The target is a YrhB domain-containing protein from Acetobacteraceae.

Target sequence: MRRALLAAALAACAPLRAEEERMSGQSPRAPGPVRDRATAIAVAMEAVAAADPTTDWVPVEEATRERPFGWVVFYTTRAHRETGEPRFMKPGNGPVAVERAMGQVTMLPSAGNPDFVIGVFEAAWTERQRR

Starting minibinder sequence: MLSEKAAKILVDQILEKYPELDFTEASAEEDEEKKLATITFKQKDEDGNIKNIISFMVAAGNIKDQ

Backbone model:
């Protein structure tokens, strides 16, 4: 009984800490207005490559979602795209939001439902538009 | 739907990155239309009620069981 209670208490903080680390992924300076999906993907992938230049990251172009602010770009490794093997997928790497106005890039967290993660970002963007 | 082998591989990759996750069960599901997989960790109490749940997304436009 006492051992089980200790284990539960020690593990309770892990998800919150992981979420904090993933939400801080800001990218370098914006390249200017982004007007189409293909440009949004290119902008996003430049930021991904800058964040991790040791991995051969490629976009999953068909997963790209358009939103009022711009686009959400998903990515994986080339090895995953070529082989389909799950060991190359590298989960824990969240998608990229690209804003249409000035090409702002935000690395979104991988923790959470995609609709929730995108929704939180879009709500913050919407609030900025109201001012 | 992901095989048990593919699901275990994805779950193990998350656990390698976050070894402190507290859970009683883990699973992975693929949404082929959205091109995503979701890895879900649940902690259930003794009565089977969900005490905690967290999921992780990953791009999954092509998954094979190997």
């Amino acid at each position: 009984m006492r051992r089980a209670l200790l284990a539960a208490a020690l593990a309770a903080c892990a998800p919150l800490r992981a979420e904090e680390e993933r939400m801080s992924g800001q990218s370098p300076r914006a390249p200017g207005p982004v007007r189409d999906r293909a440009t949004a993907i290119a902008v996003a992938m430049e930021a991904v490559a800058a964040a991790d230049p040791t991995t051969d990251w490629v976009p999953v172009e068909e997963a790209t979602r358009e939103r009022p602010f711009g686009w959400v770009v998903f990515y994986t490794t080339r090895a995953h795209r070529e082989t389909g093997e799950p060991r190359f997928m590298k989960p824990g790497n969240g998608p990229v939001a690209v804003e249409r106005a000035m090409g702002q890039v935000t690395m979104l967290p991988s923790a959470g439902n995609p609709d929730f993660v995108i929704g939180v970002f879009e709500a913050a963007w919407t609030e900025r538009q109201r001012r | 739907m992901l095989s048990e082998k593919a699901a275990k591989i994805l779950v193990d990759q998350i656990l390698e990155k976050y070894p402190e996750l507290d859970f009683t069960e883990a699973s992975a599901e693929e949404d082929e239309e959205k091109k995503l997989a979701t890895i879900t960790f649940k902690q259930k109490d003794e009565d089977g009620n969900i005490k905690n749940i967290i999921s992780f997304m990953v791009a999954a436009g092509n998954i094979k069981d190997q």

All structures and binding effects here are computed rather than measured, so they may be mistaken.

## Variant 1: Q13L + K35G

In the starting design, the first reference, binder Q13 hydrogen-bonds to the backbone of target R87 and touches P91. Binder K35 rests against target E62 and A63. Is Q13L + K35G likely to gain or lose affinity?

It is predicted to lose affinity, and no reliable bound arrangement emerges. Either replacement could be responsible.

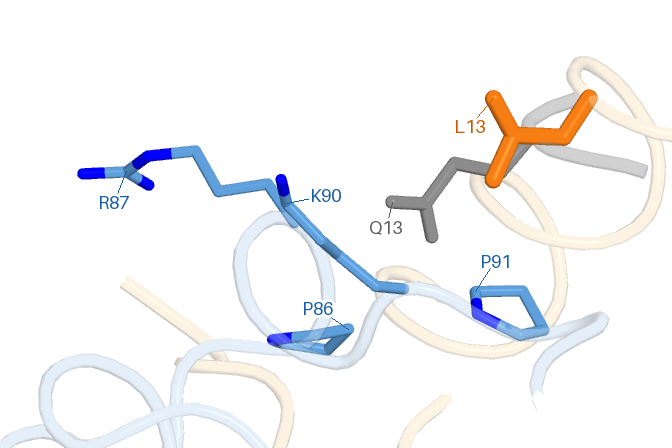
Q13L overlaid on the earlier pose near target P86, R87, K90 and P91, with the old side chain gray, the new orange and target residues blue. Dashes in these pictures mark polar contacts in a single prediction; the text follows the consensus of the predictions, so the two can differ.

## Variant 2: D22N + M57Y + Q66E

On the binder's third strand, M57 contacts target P95, S110, P114 and V117, while loop residues D22 and Q66 make no lasting contact. Is D22N + M57Y + Q66E an upgrade for binding?

Yes, it is a predicted upgrade and becomes the reference. Y57 keeps a backbone hydrogen bond with target S110, adds contacts including F74, and hydrogen-bonds to the backbone of P109. An aromatic ring plausibly suits this proline-rich surface, although its effect is not isolated from the other replacements.

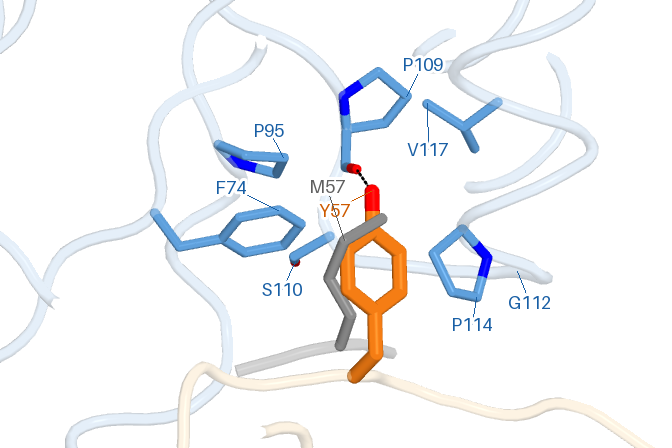
M57Y among target F74, P95, P109, S110 and P114.

## Variant 3: K51V

Binder K51, on the third strand, has no stable target partner. Is K51V tolerated without loss of affinity?

Yes, predicted affinity is about unchanged, and the reference stays. Valine finds no partner either, which probably explains the indifference.

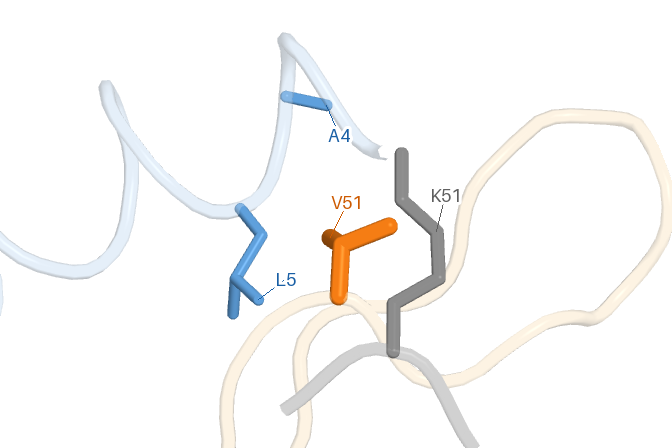
K51V near target A4 and L5.

## Variant 4: E66D

E66 ends the binder chain and has no lasting hold on the target. What does E66D do to affinity?

Nothing meaningful is predicted, so E66 stays. Aspartate keeps the charge and is likewise unengaged.

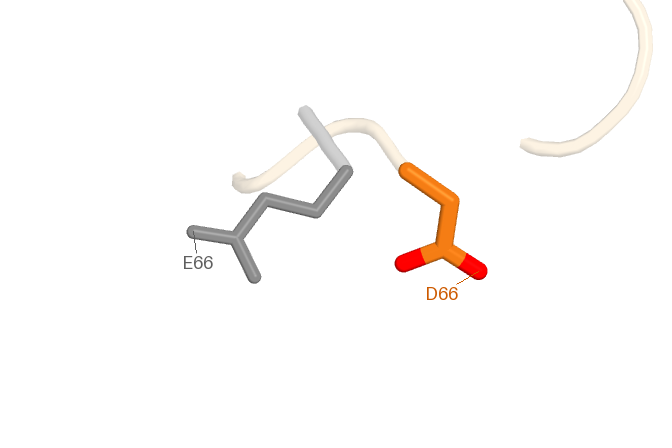
E66D, with no target residue close enough to draw.

## Variant 5: I54H

Binder I54, on the third strand, lies against target L16. If only I54H is introduced, how does affinity compare?

Modelled affinity is lower than the reference's. Histidine loses that contact, perhaps because its polar ring is a poorer match for leucine.

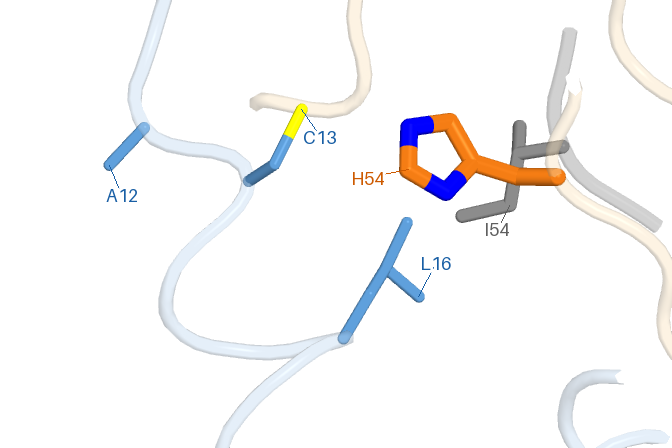
I54H near target A12, C13 and L16.

## Variant 6: N52A + N62Q

Binder N52, on the third strand, grazes target C13. The binder's loop residue N62 hydrogen-bonds to target R81 and, through its backbone, to H80. Does N52A + N62Q make a better binder?

No, it is predicted to be poorer. A52 has no stable contact, and Q62 keeps the H80 bond but loses the one to R81. The longer amide may fit this pose badly, though N52A could contribute.

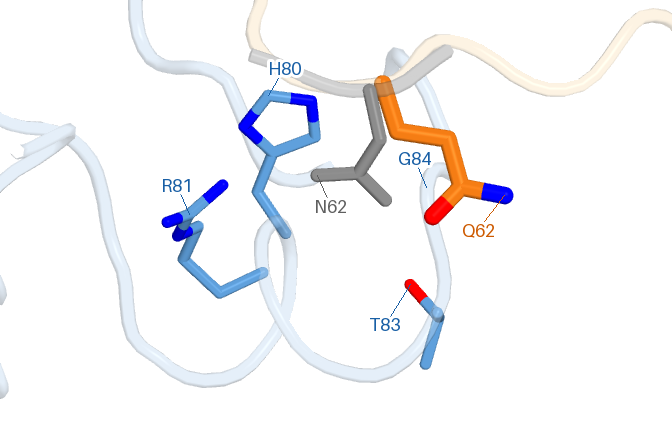
N62Q beside target H80, R81, T83 and G84.

## Variant 7: V58W

Binder V58, on the third strand, nestles against target M89 and P91. Is V58W likely to gain or lose affinity?

A large loss is predicted, with no dependable placement on the target. Tryptophan is probably too bulky for valine's space.

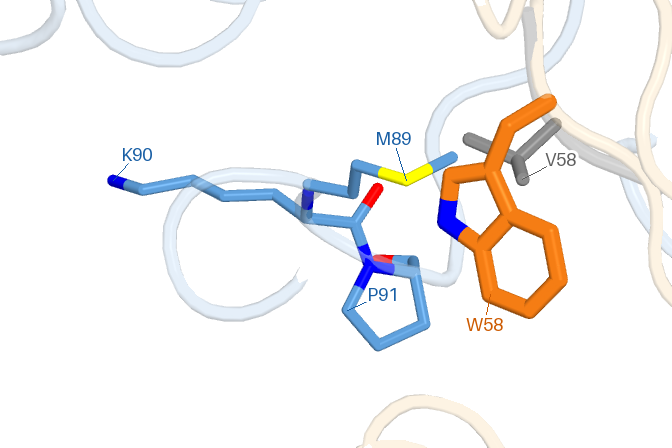
V58W beside target M89, K90 and P91.

## Variant 8: Q43E + E46Q

Neither Q43, on the binder's second strand, nor its loop residue E46 consistently meets the target. Is Q43E + E46Q an upgrade?

No, it is a predicted sideways move and is not kept. Both positions remain unengaged, so moving a charge between them seems unimportant.

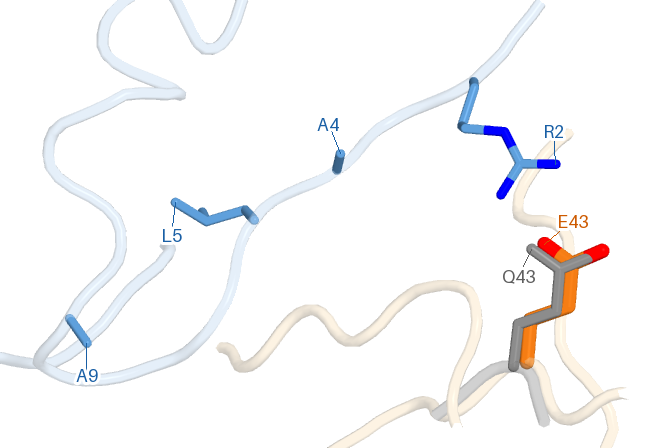
Q43E near target R2, A4, L5 and A9.

## Variant 9: L10F + G61Q + N62T

L10, in the binder's first helix, touches target P86 and M89. Binder G61 brushes target V60, E62 and R81, and binder N62 bonds to target H80 and R81. Is L10F + G61Q + N62T tolerated?

No, computed affinity falls sharply, and the binder's position becomes uncertain. Larger side chains at 10 and 61 may crowd the interface, but the three effects cannot be separated.

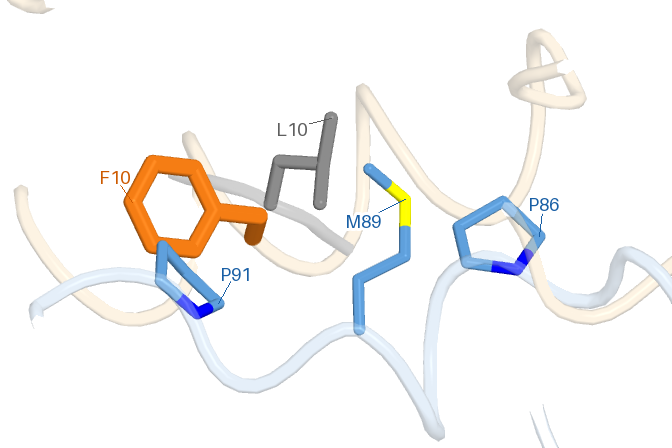
L10F overlaid on the earlier pose near target P86, M89 and P91.

## Variant 10: L15K + N62Q

Binder L15, in the first helix, has no regular target contact, whereas N62 bonds to target H80 and R81. What does L15K + N62Q do to affinity?

It lowers predicted affinity. K15 gains no partner, and Q62 again loses the R81 bond. The repetition suggests that N62Q is costly in this pose, without clearing L15K.

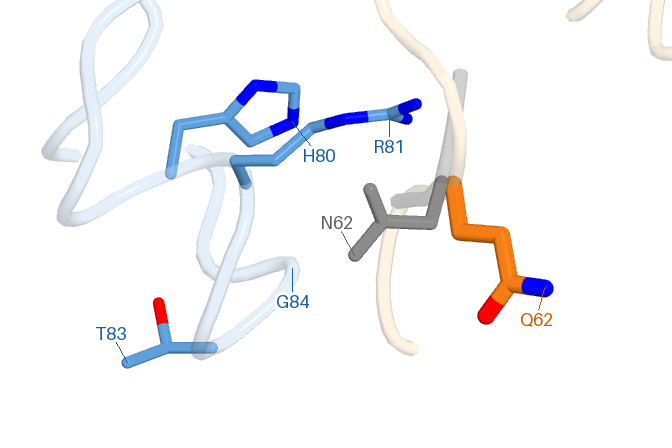
N62Q near target H80, R81, T83 and G84.

## Variant 11: Q13L + F56Y

Binder Q13 now hydrogen-bonds to the backbone of target P86 and touches P91. Binder F56, on the third strand, meets target A111. How does Q13L + F56Y compare with the reference?

Its expected affinity is higher, making it the new reference. L13 lies against target M89 and P91, a nonpolar patch that plausibly suits leucine, and Y56 still meets A111. Neither replacement is isolated, but the result casts suspicion on K35G in variant 1.

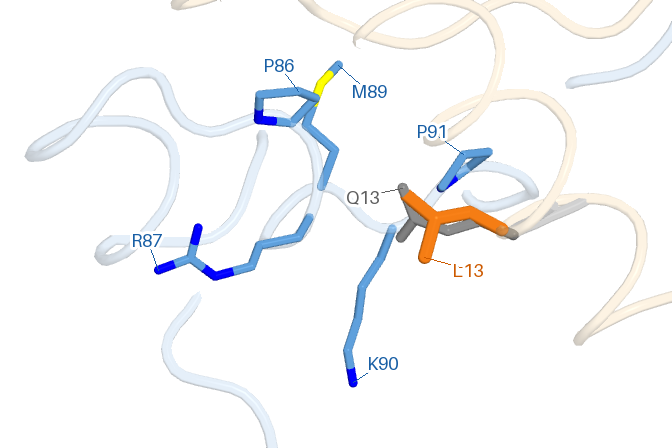
Q13L among target P86, R87, M89, K90 and P91.

## Variant 12: N62Q

In this reference, binder N62 bonds only to target H80, through its own backbone. Does N62Q alone make a better binder?

No, the prediction is a poorer one. Q62 has no lasting contact, binder Y57 loses target G112, and binder A59 loses target V60. The extra length may unsettle the neighboring strand in this arrangement.

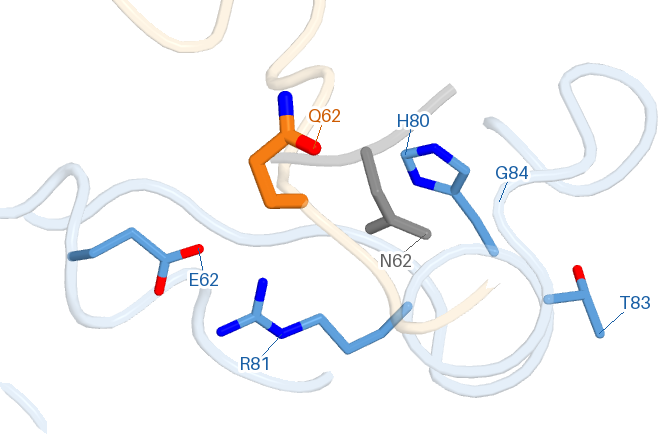
N62Q near target E62, H80, R81, T83 and G84.

## Variant 13: I14V

Binder I14, in the first helix, presses against target P91. Is I14V likely to gain or lose affinity?

A large gain is predicted, and this becomes the reference. The binder shifts, leaving V14 just skimming target M89 and P91. Binder Y18 gains a hydrogen bond to the P91 backbone, L13 trades target M89 for P86, and I9 leaves target P86 and R87. Trimming one carbon may let the binder settle differently.

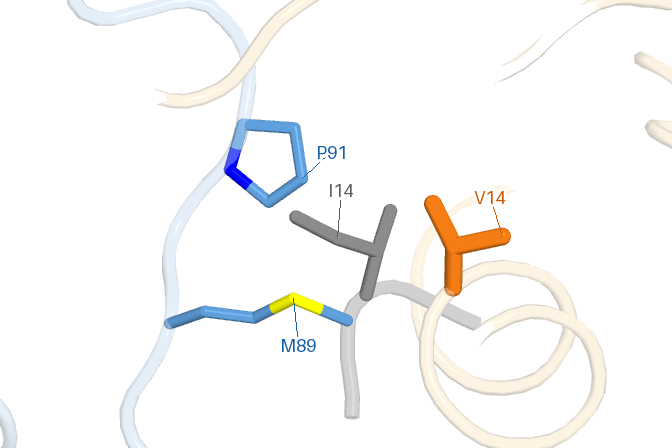
I14V near target M89 and P91, with the old binder overlaid on the new pose.

## Variant 14: Y18N + K35R + F41I

The binder's loop residue Y18 touches and bonds to target P91. On its second strand, K35 meets target E62, and F41 covers target M89 and P91. Is Y18N + K35R + F41I an upgrade?

No, it is a steep predicted downgrade, with no trustworthy complex. Removing aromatic rings around P91 is a plausible cause, though K35R may contribute.

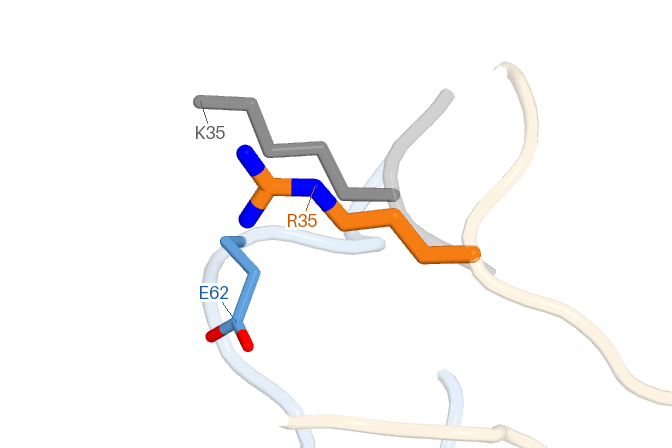
K35R beside target E62.

## Variant 15: K34Y + I39P + F41V

The binder's loop residue K34 forms a salt bridge with target D115 and lies against the like-charged R65. Binder I39 grazes target M89, and F41 contacts M89 and P91. Is K34Y + I39P + F41V tolerated?

No, much of the predicted affinity is lost, and no convincing pose remains. The missing salt bridge, a strand disrupted by proline or the smaller residue at 41 could each matter.

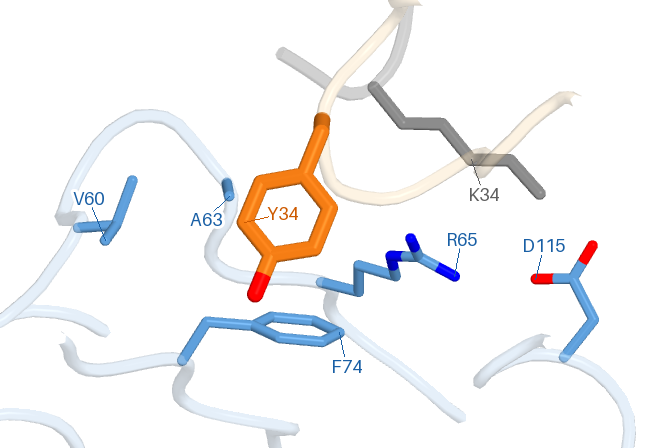
K34Y overlaid on the earlier pose near target V60, A63, R65, F74 and D115.

## Variant 16: Y57E

Binder Y57 sits against target F74, N93, G94, P95, S110 and P114, and hydrogen-bonds to T76, N93 and G112. What does Y57E do to affinity?

It greatly lowers modelled affinity, leaving the binding mode unresolved. Glutamate probably cannot replace the ring's broad packing, and it puts a charge against a largely nonpolar surface.

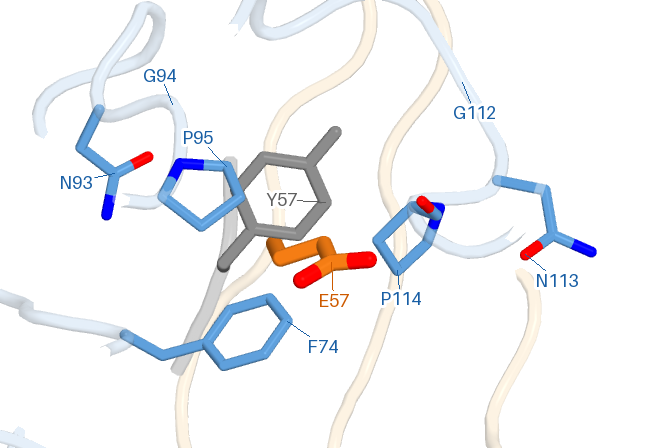
Y57E overlaid on the earlier pose near target F74, N93, P95, G112 and P114.

## Variant 17: N62Q

Binder N62 now hydrogen-bonds to the backbones of target H80 and R81. With N62Q as the only difference, how does affinity compare?

Predicted affinity is higher, and the replacement is kept. Q62 retains both bonds and also rests against R81. The shift accompanying I14V may have made the longer side chain useful where it was previously a burden.

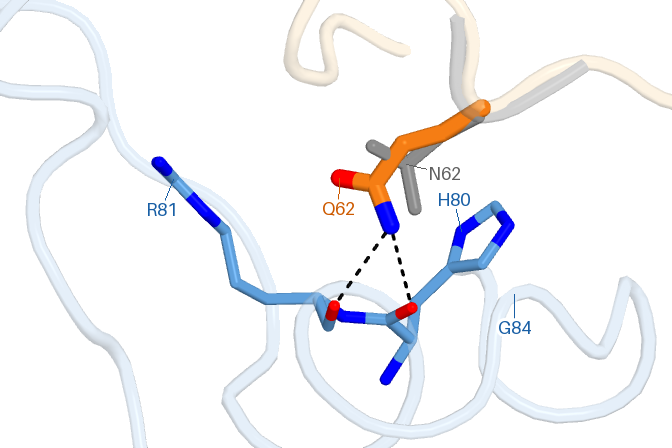
N62Q near target H80, R81 and G84, with the old binder overlaid on the new pose.

## What the target favors

Variant 17 is the best design overall and is predicted to bind far better than the start. It carries Q13L + I14V + D22N + F56Y + M57Y + N62Q + Q66E.

Final sequence: MLSEKAAKILVDLVLEKYPELNFTEASAEEDEEKKLATITFKQKDEDGNIKNIISYYVAAGQIKDE

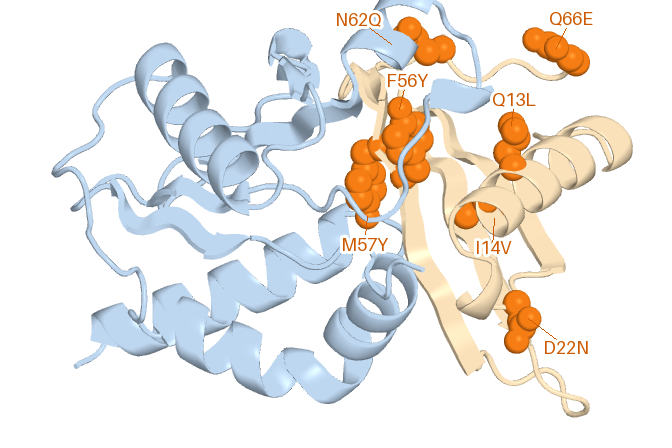
The final complex, with the target pale blue, the binder pale orange and side chains that differ from the start as orange spheres.

The predictions favor an interface built around the binder's third strand. S55 makes backbone hydrogen bonds with target G92 and S110, Y56 bonds to target T76 and H80, and Y57 lays its ring against target F74, P95 and P114. Nonpolar binder residues L10, L13, F41 and I54 cover the target stretch from P86 to G92, while binder K34 pairs with target D115. The smaller valine is preferred at binder position 14, and glutamine helps at 62 only in the shifted pose that comes with it.

In the binder, the predictions argue against glutamate at 57 and, as tested in the earlier pose, tryptophan at 58 and histidine at 54. Combined replacements suggest, less firmly, keeping the aromatics at 18 and 41 and avoiding glycine or proline in the second strand. A replacement that fares poorly in one pose deserves another look once the binder moves.